The target is the cyclic-phosphate processing Receiver domain-containing protein from Sphingobacterium.

Target sequence: MEHNNKGIFLDDIRVPSDLSYYIPKEEITPYLLTNWIIIRNYPDFVAYISKNGIPSIISFDHDLGVNVDSTEAESGYDAVKYIVDFILEQKHPVLPQVLCHSQNPVGKTNILSYWNNFIKTLDKG

Starting nanobody, numbered sequentially along the chain: QVQLVESGGGLVQAGGSLRLSCGASGTISDILDMGWYRQASGKQRELVASILSDGSTIYADSVKGRFTISRDNAKNTVYLQMNSLKPEDTAVYYCKAHIVYRRKSYDYWGQGTQVTVSS

The predicted pose of the binder on its target:
Amino acid sequence: MEHNNKGIFLDDIRVPSDLSYYIPKEEITPYLLTNWIIIRNYPDFVAYISKNGIPSIISFDHDLGVNVDSTEAESGYDAVKYIVDFILEQKHPVLPQVLCHSQNPVGKTNILSYWNNFIKTLDKG
Amino acid sequence: QVQLVESGGGLVQAGGSLRLSCGASGTISDILDMGWYRQASGKQRELVASILSDGSTIYADSVKGRFTISRDNAKNTVYLQMNSLKPEDTAVYYCKAHIVYRRKSYDYWGQGTQVTVSS
């Protein structure tokens, strides 16, 4: 087990330091203490995880912009689903801390609800 | 394996309501989530609503407050109550189940049901 505090910050535009305008003081500490890898879109997120595995912490945005062809890009909800599927395939999974920094309240709720439900299924067996 | 059968689609006037149902049959084991996606002509398939194994619900922003997903525990059936329908809701609606078996996940999809909302 590697004790680096490397994390993924998934956001099409922002960096972690931008969050001081949005995040309550009681929630900002992990963003200040983590060595963040900034990933801008769903395909790069999948490529990173496939190559490097799951970091100790992931912070999701929900809205990741549009594709080059003007279609809507996969979202942070798609990314949390990918992480769940990736973990399920691991024989000895190591779980990340999951945060969500989205200002989309519906998207934030969806991401965190999906993750929390998954964690409950692991406890059952 | 799992089979999903949707019903309840059709043509409706804007402002009207429809109720979709999706029954799951076959070897039903650990369903992580079950719900609905839709695909309008020329667009990507998008999430509409899902109900999770712990009973919590997920909604796309565009439908929250208008659509309600529910589950009948006795029938392995999920329902989508669609109220205040708009022409923009016109799409093929697909039921989807996300099932875990032997530590792998599988998505099962229904054949789709057309919902058309006329102005």

All the structures and effects on binding described here are computed predictions, not laboratory measurements.

The first round tries L52V in the binder's CDR2, where leucine rests against the target's S113, Y114 and N117. The predicted effect is strongly unfavorable for binding, and the starting design remains the parent sequence. The variant cannot be placed reliably on the target. Valine is shorter and branches closer to the backbone, so it probably cannot cover this helix surface as leucine does.

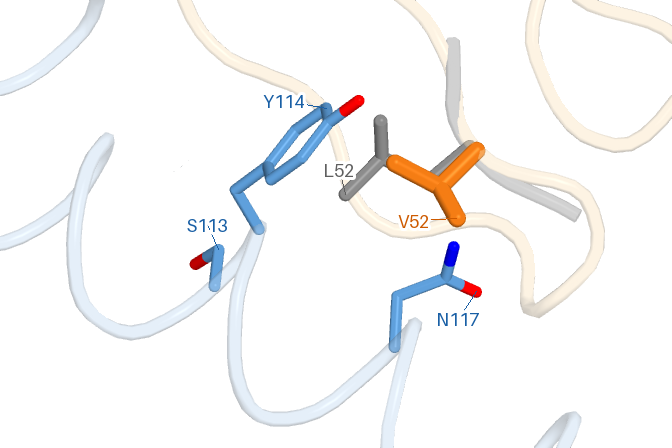
L52V is overlaid on the parent's pose, with the old side chain gray, the new one orange and target residues S113, Y114 and N117 blue. Dashes in these pictures mark polar contacts in a single prediction; the text goes by what most predictions agree on, which may be fewer bonds.

Next come L32G in CDR1, D54P in CDR2 and V100L in CDR3. L32 and D54 make backbone hydrogen bonds to the target's N117, D54 forms a salt bridge with its K120, and V100 touches its L88. With these changes, predicted contact weakens sharply, and they are dropped. No dependable complex emerges. Glycine may loosen one loop while proline distorts another, but the effects cannot be separated.

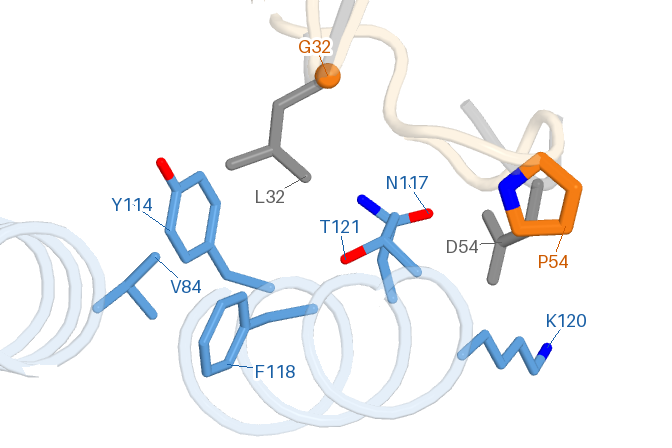
D54P and L32G are overlaid on the parent's pose near target residues Y114, N117 and K120.

Y59I changes a CDR2 residue whose backbone hydrogen bonds to the target's N110. The target is expected to find this binder an essentially unchanged partner, so the parent sequence stays. Isoleucine keeps the same bond, which suggests that the backbone matters more here than the aromatic ring.

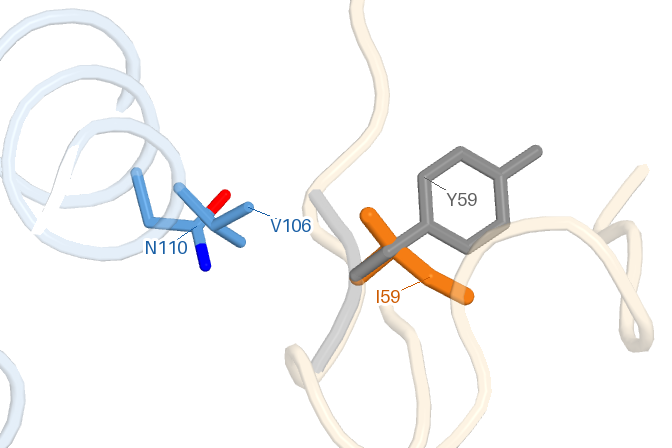
Y59I is shown with target residues V106 and N110.

The following round pairs D54E with S105T. D54 lies against the target's N117 and K120, while S105 in CDR3 hydrogen bonds to its D85. The computed effect is highly unfavorable for binding, and neither change is kept. The binding geometry becomes uncertain, so contacts cannot explain why such conservative substitutions cost so much.

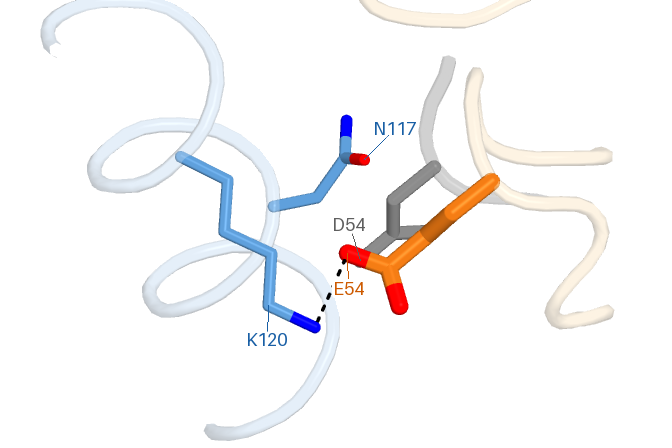
D54E is shown with target residues N117 and K120.

D54E is then tried with S105Q, again altering the partners of the target's K120 and D85. When this pair is applied, modelled contact weakens greatly, and the parent sequence stands. Once more there is no trustworthy pose. The shared glutamate is a suspect, but both rounds also replace the small serine at 105.

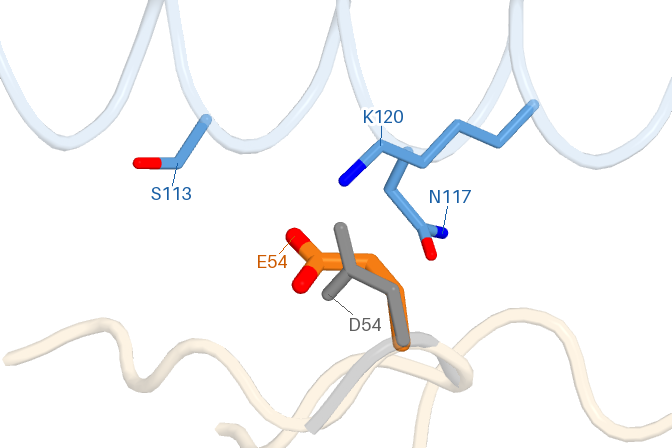
D54E appears beside target residues S113, N117 and K120.

L32I and V100A alter the CDR1 residue that bonds through its backbone to the target's N117 and the CDR3 residue that touches its L88. With both built in, the target is predicted to find the binder a tighter partner, and this becomes the parent sequence. I32 now leans on the target's Y114, and A100 still reaches L88. Elsewhere, the binder's D61 gains a hydrogen bond to target N104, while its R103 loses one to the backbone of target Q90. Better hydrophobic packing at 32 is a plausible reason, though neither change is tested alone.

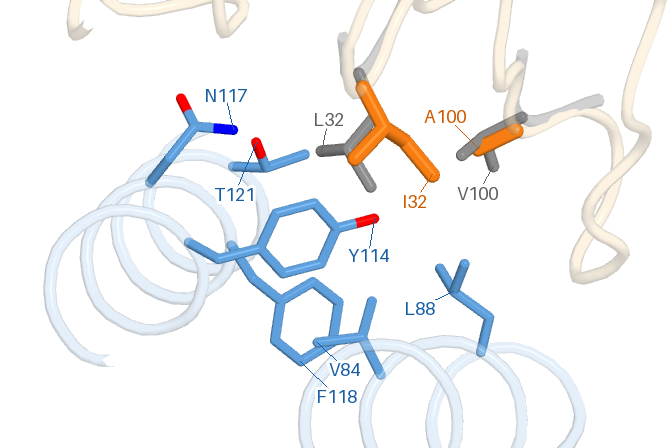
L32I and V100A are shown among target residues including L88, Y114 and N117.

Within CDR3, A100E and S105H replace the residues facing the target's L88 and D85, respectively. The predicted effect on binding is very unfavorable, and both are discarded. The variant has no well-defined placement. Glutamate would bring a charge up to a hydrophobic leucine, and histidine may be too bulky for the serine's spot.

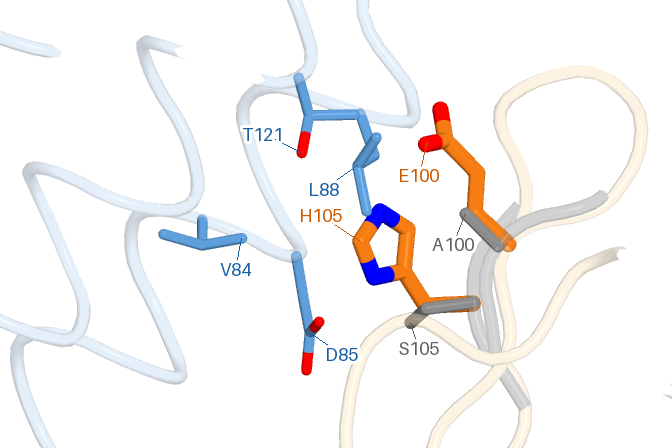
S105H and A100E are overlaid on the parent's pose near target residues D85 and L88.

In CDR2, S53D replaces a serine that hydrogen bonds to the target's N117, and S56T replaces one that only grazes its S113. When they are applied, contact is expected to weaken greatly, so both serines stay. D53 loses the hydrogen bond and T56 remains peripheral. The binder's R103 regains its bond to target Q90, but D54 stops packing against target K120, and framework E46 comes near the like-charged target E72. The lost contacts and that repulsion may together explain the drop.

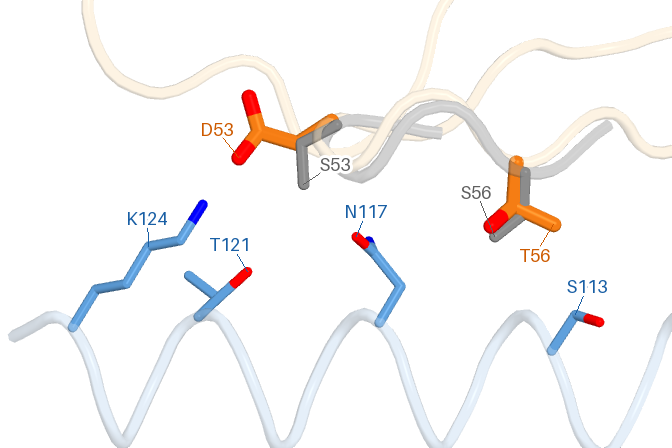
S53D and S56T are shown with target residues S113, N117, T121 and K124.

Another round combines S56G, I58Y and R103P. S56 brushes the target's S113, I58 in CDR2 sits against its Y77 and N110, and R103 in CDR3 lies along its K91. The prediction is a far looser partner, which is set aside. With no reliable complex to inspect, crowding by tyrosine and altered loop shapes from glycine or proline are only possibilities.

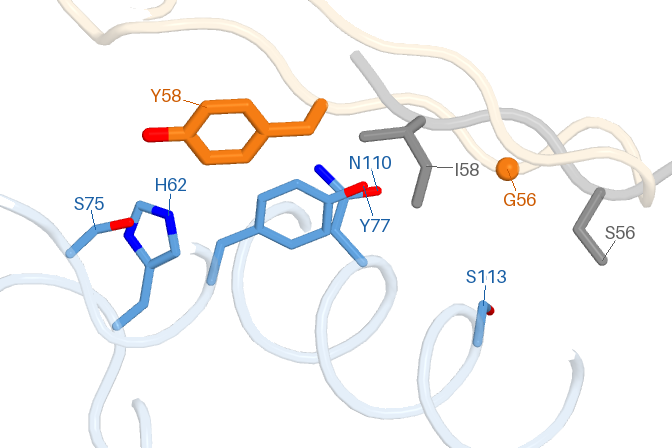
I58Y and S56G are shown near target residues Y77, N110 and S113.

T57Q changes a CDR2 residue at the very edge of contact with the target's N110. The computed effect is favorable for binding, and Q57 joins the parent sequence. Glutamine makes equally marginal contact with N110, so the contacts do not explain the gain.

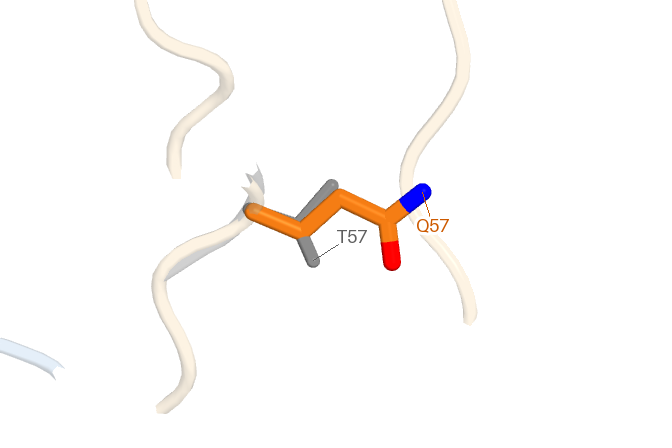
T57Q is shown with no target residue close enough to draw.

D54E now comes with I58V. The aspartate pairs with the target's K120, and the isoleucine touches its Y77 and N110. With both applied, predicted contact weakens, and the parent sequence is retained. E54 moves its salt bridge to target K124, while V58 keeps the same neighbors. The binder's S53 adds a backbone hydrogen bond to target N117, but I32 loses its packing against target Y114. The longer acid or the smaller hydrophobe may shift how the binder sits.

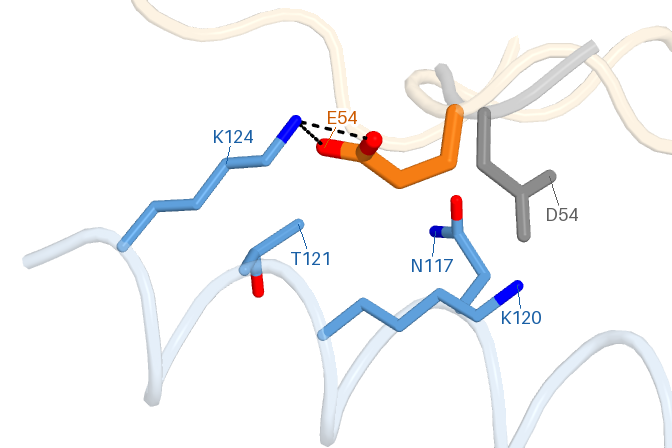
D54E is shown with target residues N117, K120, T121 and K124.

L52W and H98R replace the leucine lying across the target's S113, Y114 and N117 and the CDR3 histidine that hydrogen bonds to its D85. The target is expected to find this a much looser partner, and the changes are dropped. No convincing pose is found. Arginine could in principle pair with D85, but both new side chains may be too large for these sites.

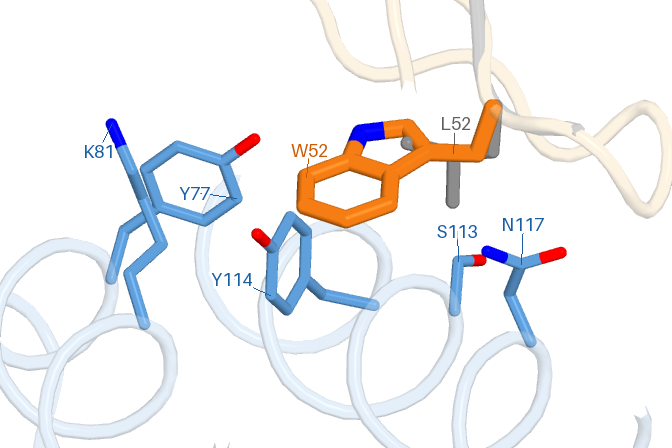
L52W is overlaid on the parent's pose near target residues S113, Y114 and N117.

D54T changes the acid paired with the target's K120, and K96Y changes a CDR3 lysine close to the target's similarly charged K81. The modelled effect is unfavorable for binding, so neither is carried forward. Y96 hydrogen bonds to K81, and T54 and S53 add bonds to target N117. However, the salt bridge disappears, as does the bond from the binder's D33 to target Y114. Those losses may outweigh the new hydrogen bonds.

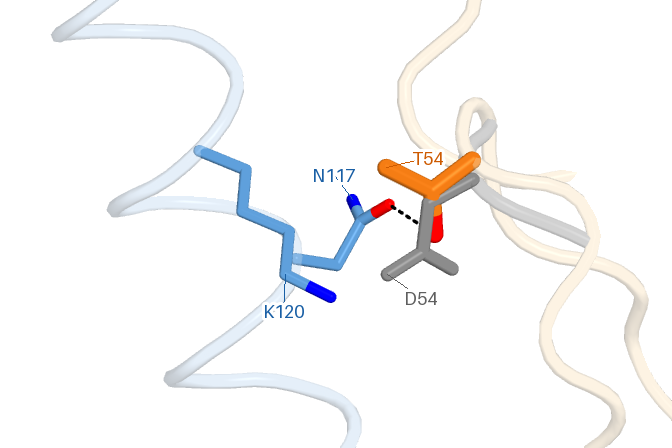
D54T is shown with target residues N117 and K120.

D33Y, on its own, replaces the CDR1 aspartate that hydrogen bonds to the target's Y114. When it is applied, contact is predicted to weaken severely, and D33 stays. The binder no longer settles into a credible position. A small hydrogen bond acceptor probably suits this site much better than a large aromatic ring.

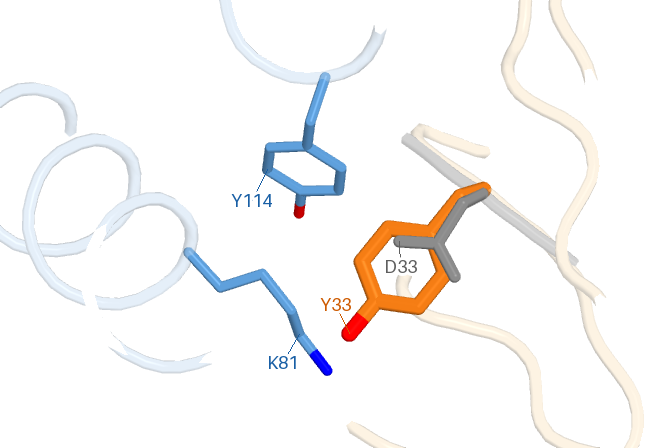
D33Y is overlaid on the parent's pose beside target residues K81 and Y114.

I32F, D54N and A100V arrive together. In the parent sequence, I32 touches the target's Y114, D54 engages its N117 and K120, and A100 now only skims its L88. The target is predicted to find this binder a tighter partner, and all three changes enter the parent sequence. F32 nestles among target residues V84, L88, Y114, F118 and T121, and V100 rests against L88. N54 keeps the backbone bond to N117 without the salt bridge, and the binder's S105 loses its bond to target D85. An aromatic ring filling this largely hydrophobic patch is an appealing explanation, although its contribution is not isolated.

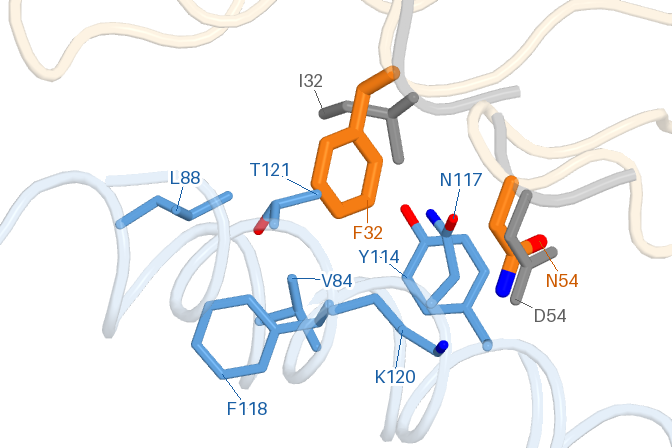
I32F and D54N are shown with target residues including V84, L88, Y114, N117 and F118.

N54D and I58E alter the asparagine beside the target's N117 and the isoleucine against its Y77 and N110. The predicted effect is strongly unfavorable for binding, and the pair is rejected. The pose is too uncertain to read. Since earlier parents accommodate D54, the likelier cause is the charge placed at the packing site of I58.

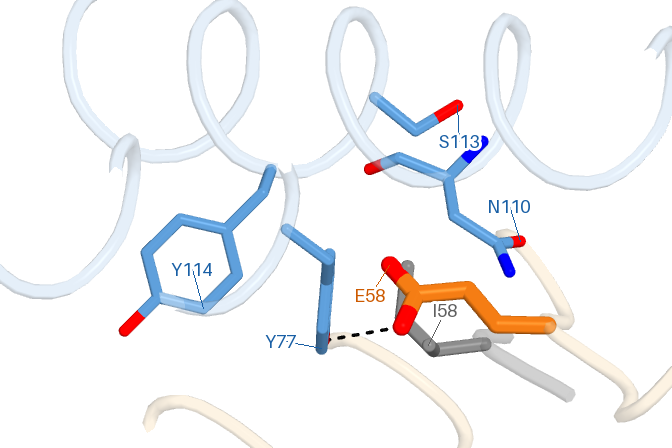
I58E is shown with target residues Y77, N110, S113 and Y114.

F32M, L52Y and Y59S change the ring in the hydrophobic patch, the leucine over the target's Y114, and the residue whose backbone bonds to its N110. With these applied, computed contact weakens drastically, and the parent sequence holds. No reliable arrangement emerges. Methionine may fill the patch less well, and tyrosine at 52 may crowd the helix.

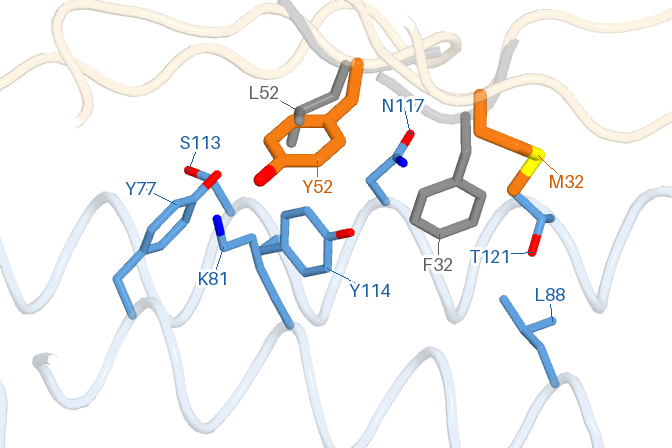
F32M and L52Y are overlaid on the parent's pose near target residues L88, Y114 and N117.

L52Y is also tried with I58L and R103K. L52 covers the target's S113, Y114 and N117, I58 meets its Y77 and N110, and R103 lies against its E89 and K91. The expected result is a far looser partner, and it is not kept. Its placement is again unresolved. Tyrosine at 52 is shared with the previous round, making it a reasonable suspect, but the other changes could contribute.

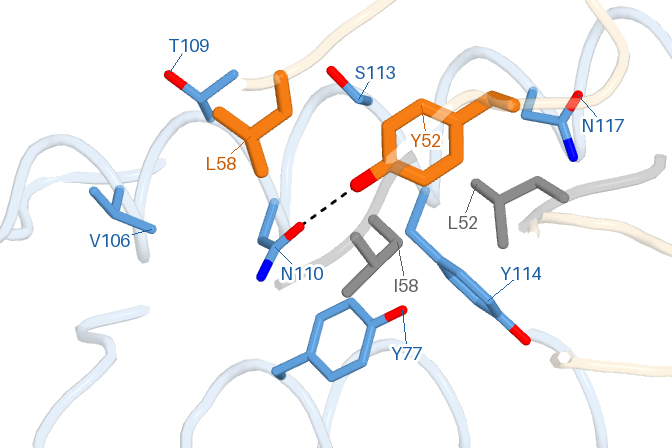
L52Y and I58L are shown near target residues Y77, N110, Y114 and N117.

The best design overall comes from the round of I32F, D54N and A100V, and it is predicted to bind far better than the start. Position 100 has returned to valine, leaving L32F, D54N and T57Q as the net changes.

Final sequence: QVQLVESGGGLVQAGGSLRLSCGASGTISDIFDMGWYRQASGKQRELVASILSNGSQIYADSVKGRFTISRDNAKNTVYLQMNSLKPEDTAVYYCKAHIVYRRKSYDYWGQGTQVTVSS

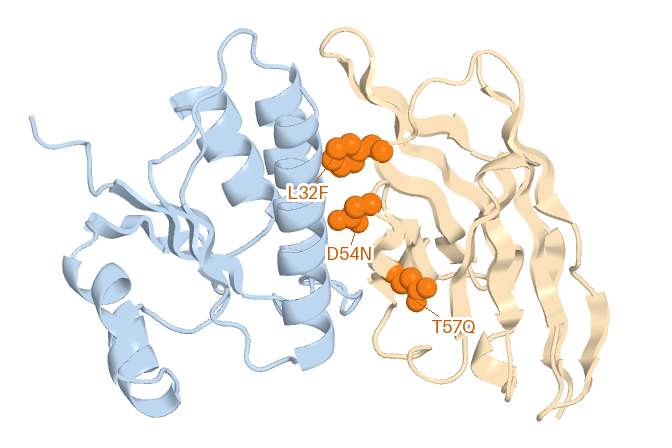
The whole final complex is shown with the target pale blue, the binder pale orange and the side chains that differ from the start as orange spheres.

For this target, the predictions favor hydrophobic side chains that fit its helices closely: phenylalanine at binder position 32 between the target's L88, Y114 and F118, leucine at 52 over its Y114 and N117, isoleucine at 58 against its Y77, and valine or alanine at 100 near its L88. Around these, they favor compact polar residues, with the binder's D33 bonding to target Y114, S53 and N54 to target N117, H98 to target D85, and S105 to target E89. Position 59 reaches target N110 through its backbone, and glutamine is preferred at 57 for no visible reason. A salt bridge to target K120 appears dispensable in the final setting.

The clearest things to avoid, each tested alone, are shortening L52 to valine and replacing D33 with tyrosine. With less certainty, because they come in combinations, the predictions also disfavor aromatics at 52, glutamate at 54, 58 or 100, aspartate at 53, larger residues at 105, and new glycines or prolines in the contacting loops.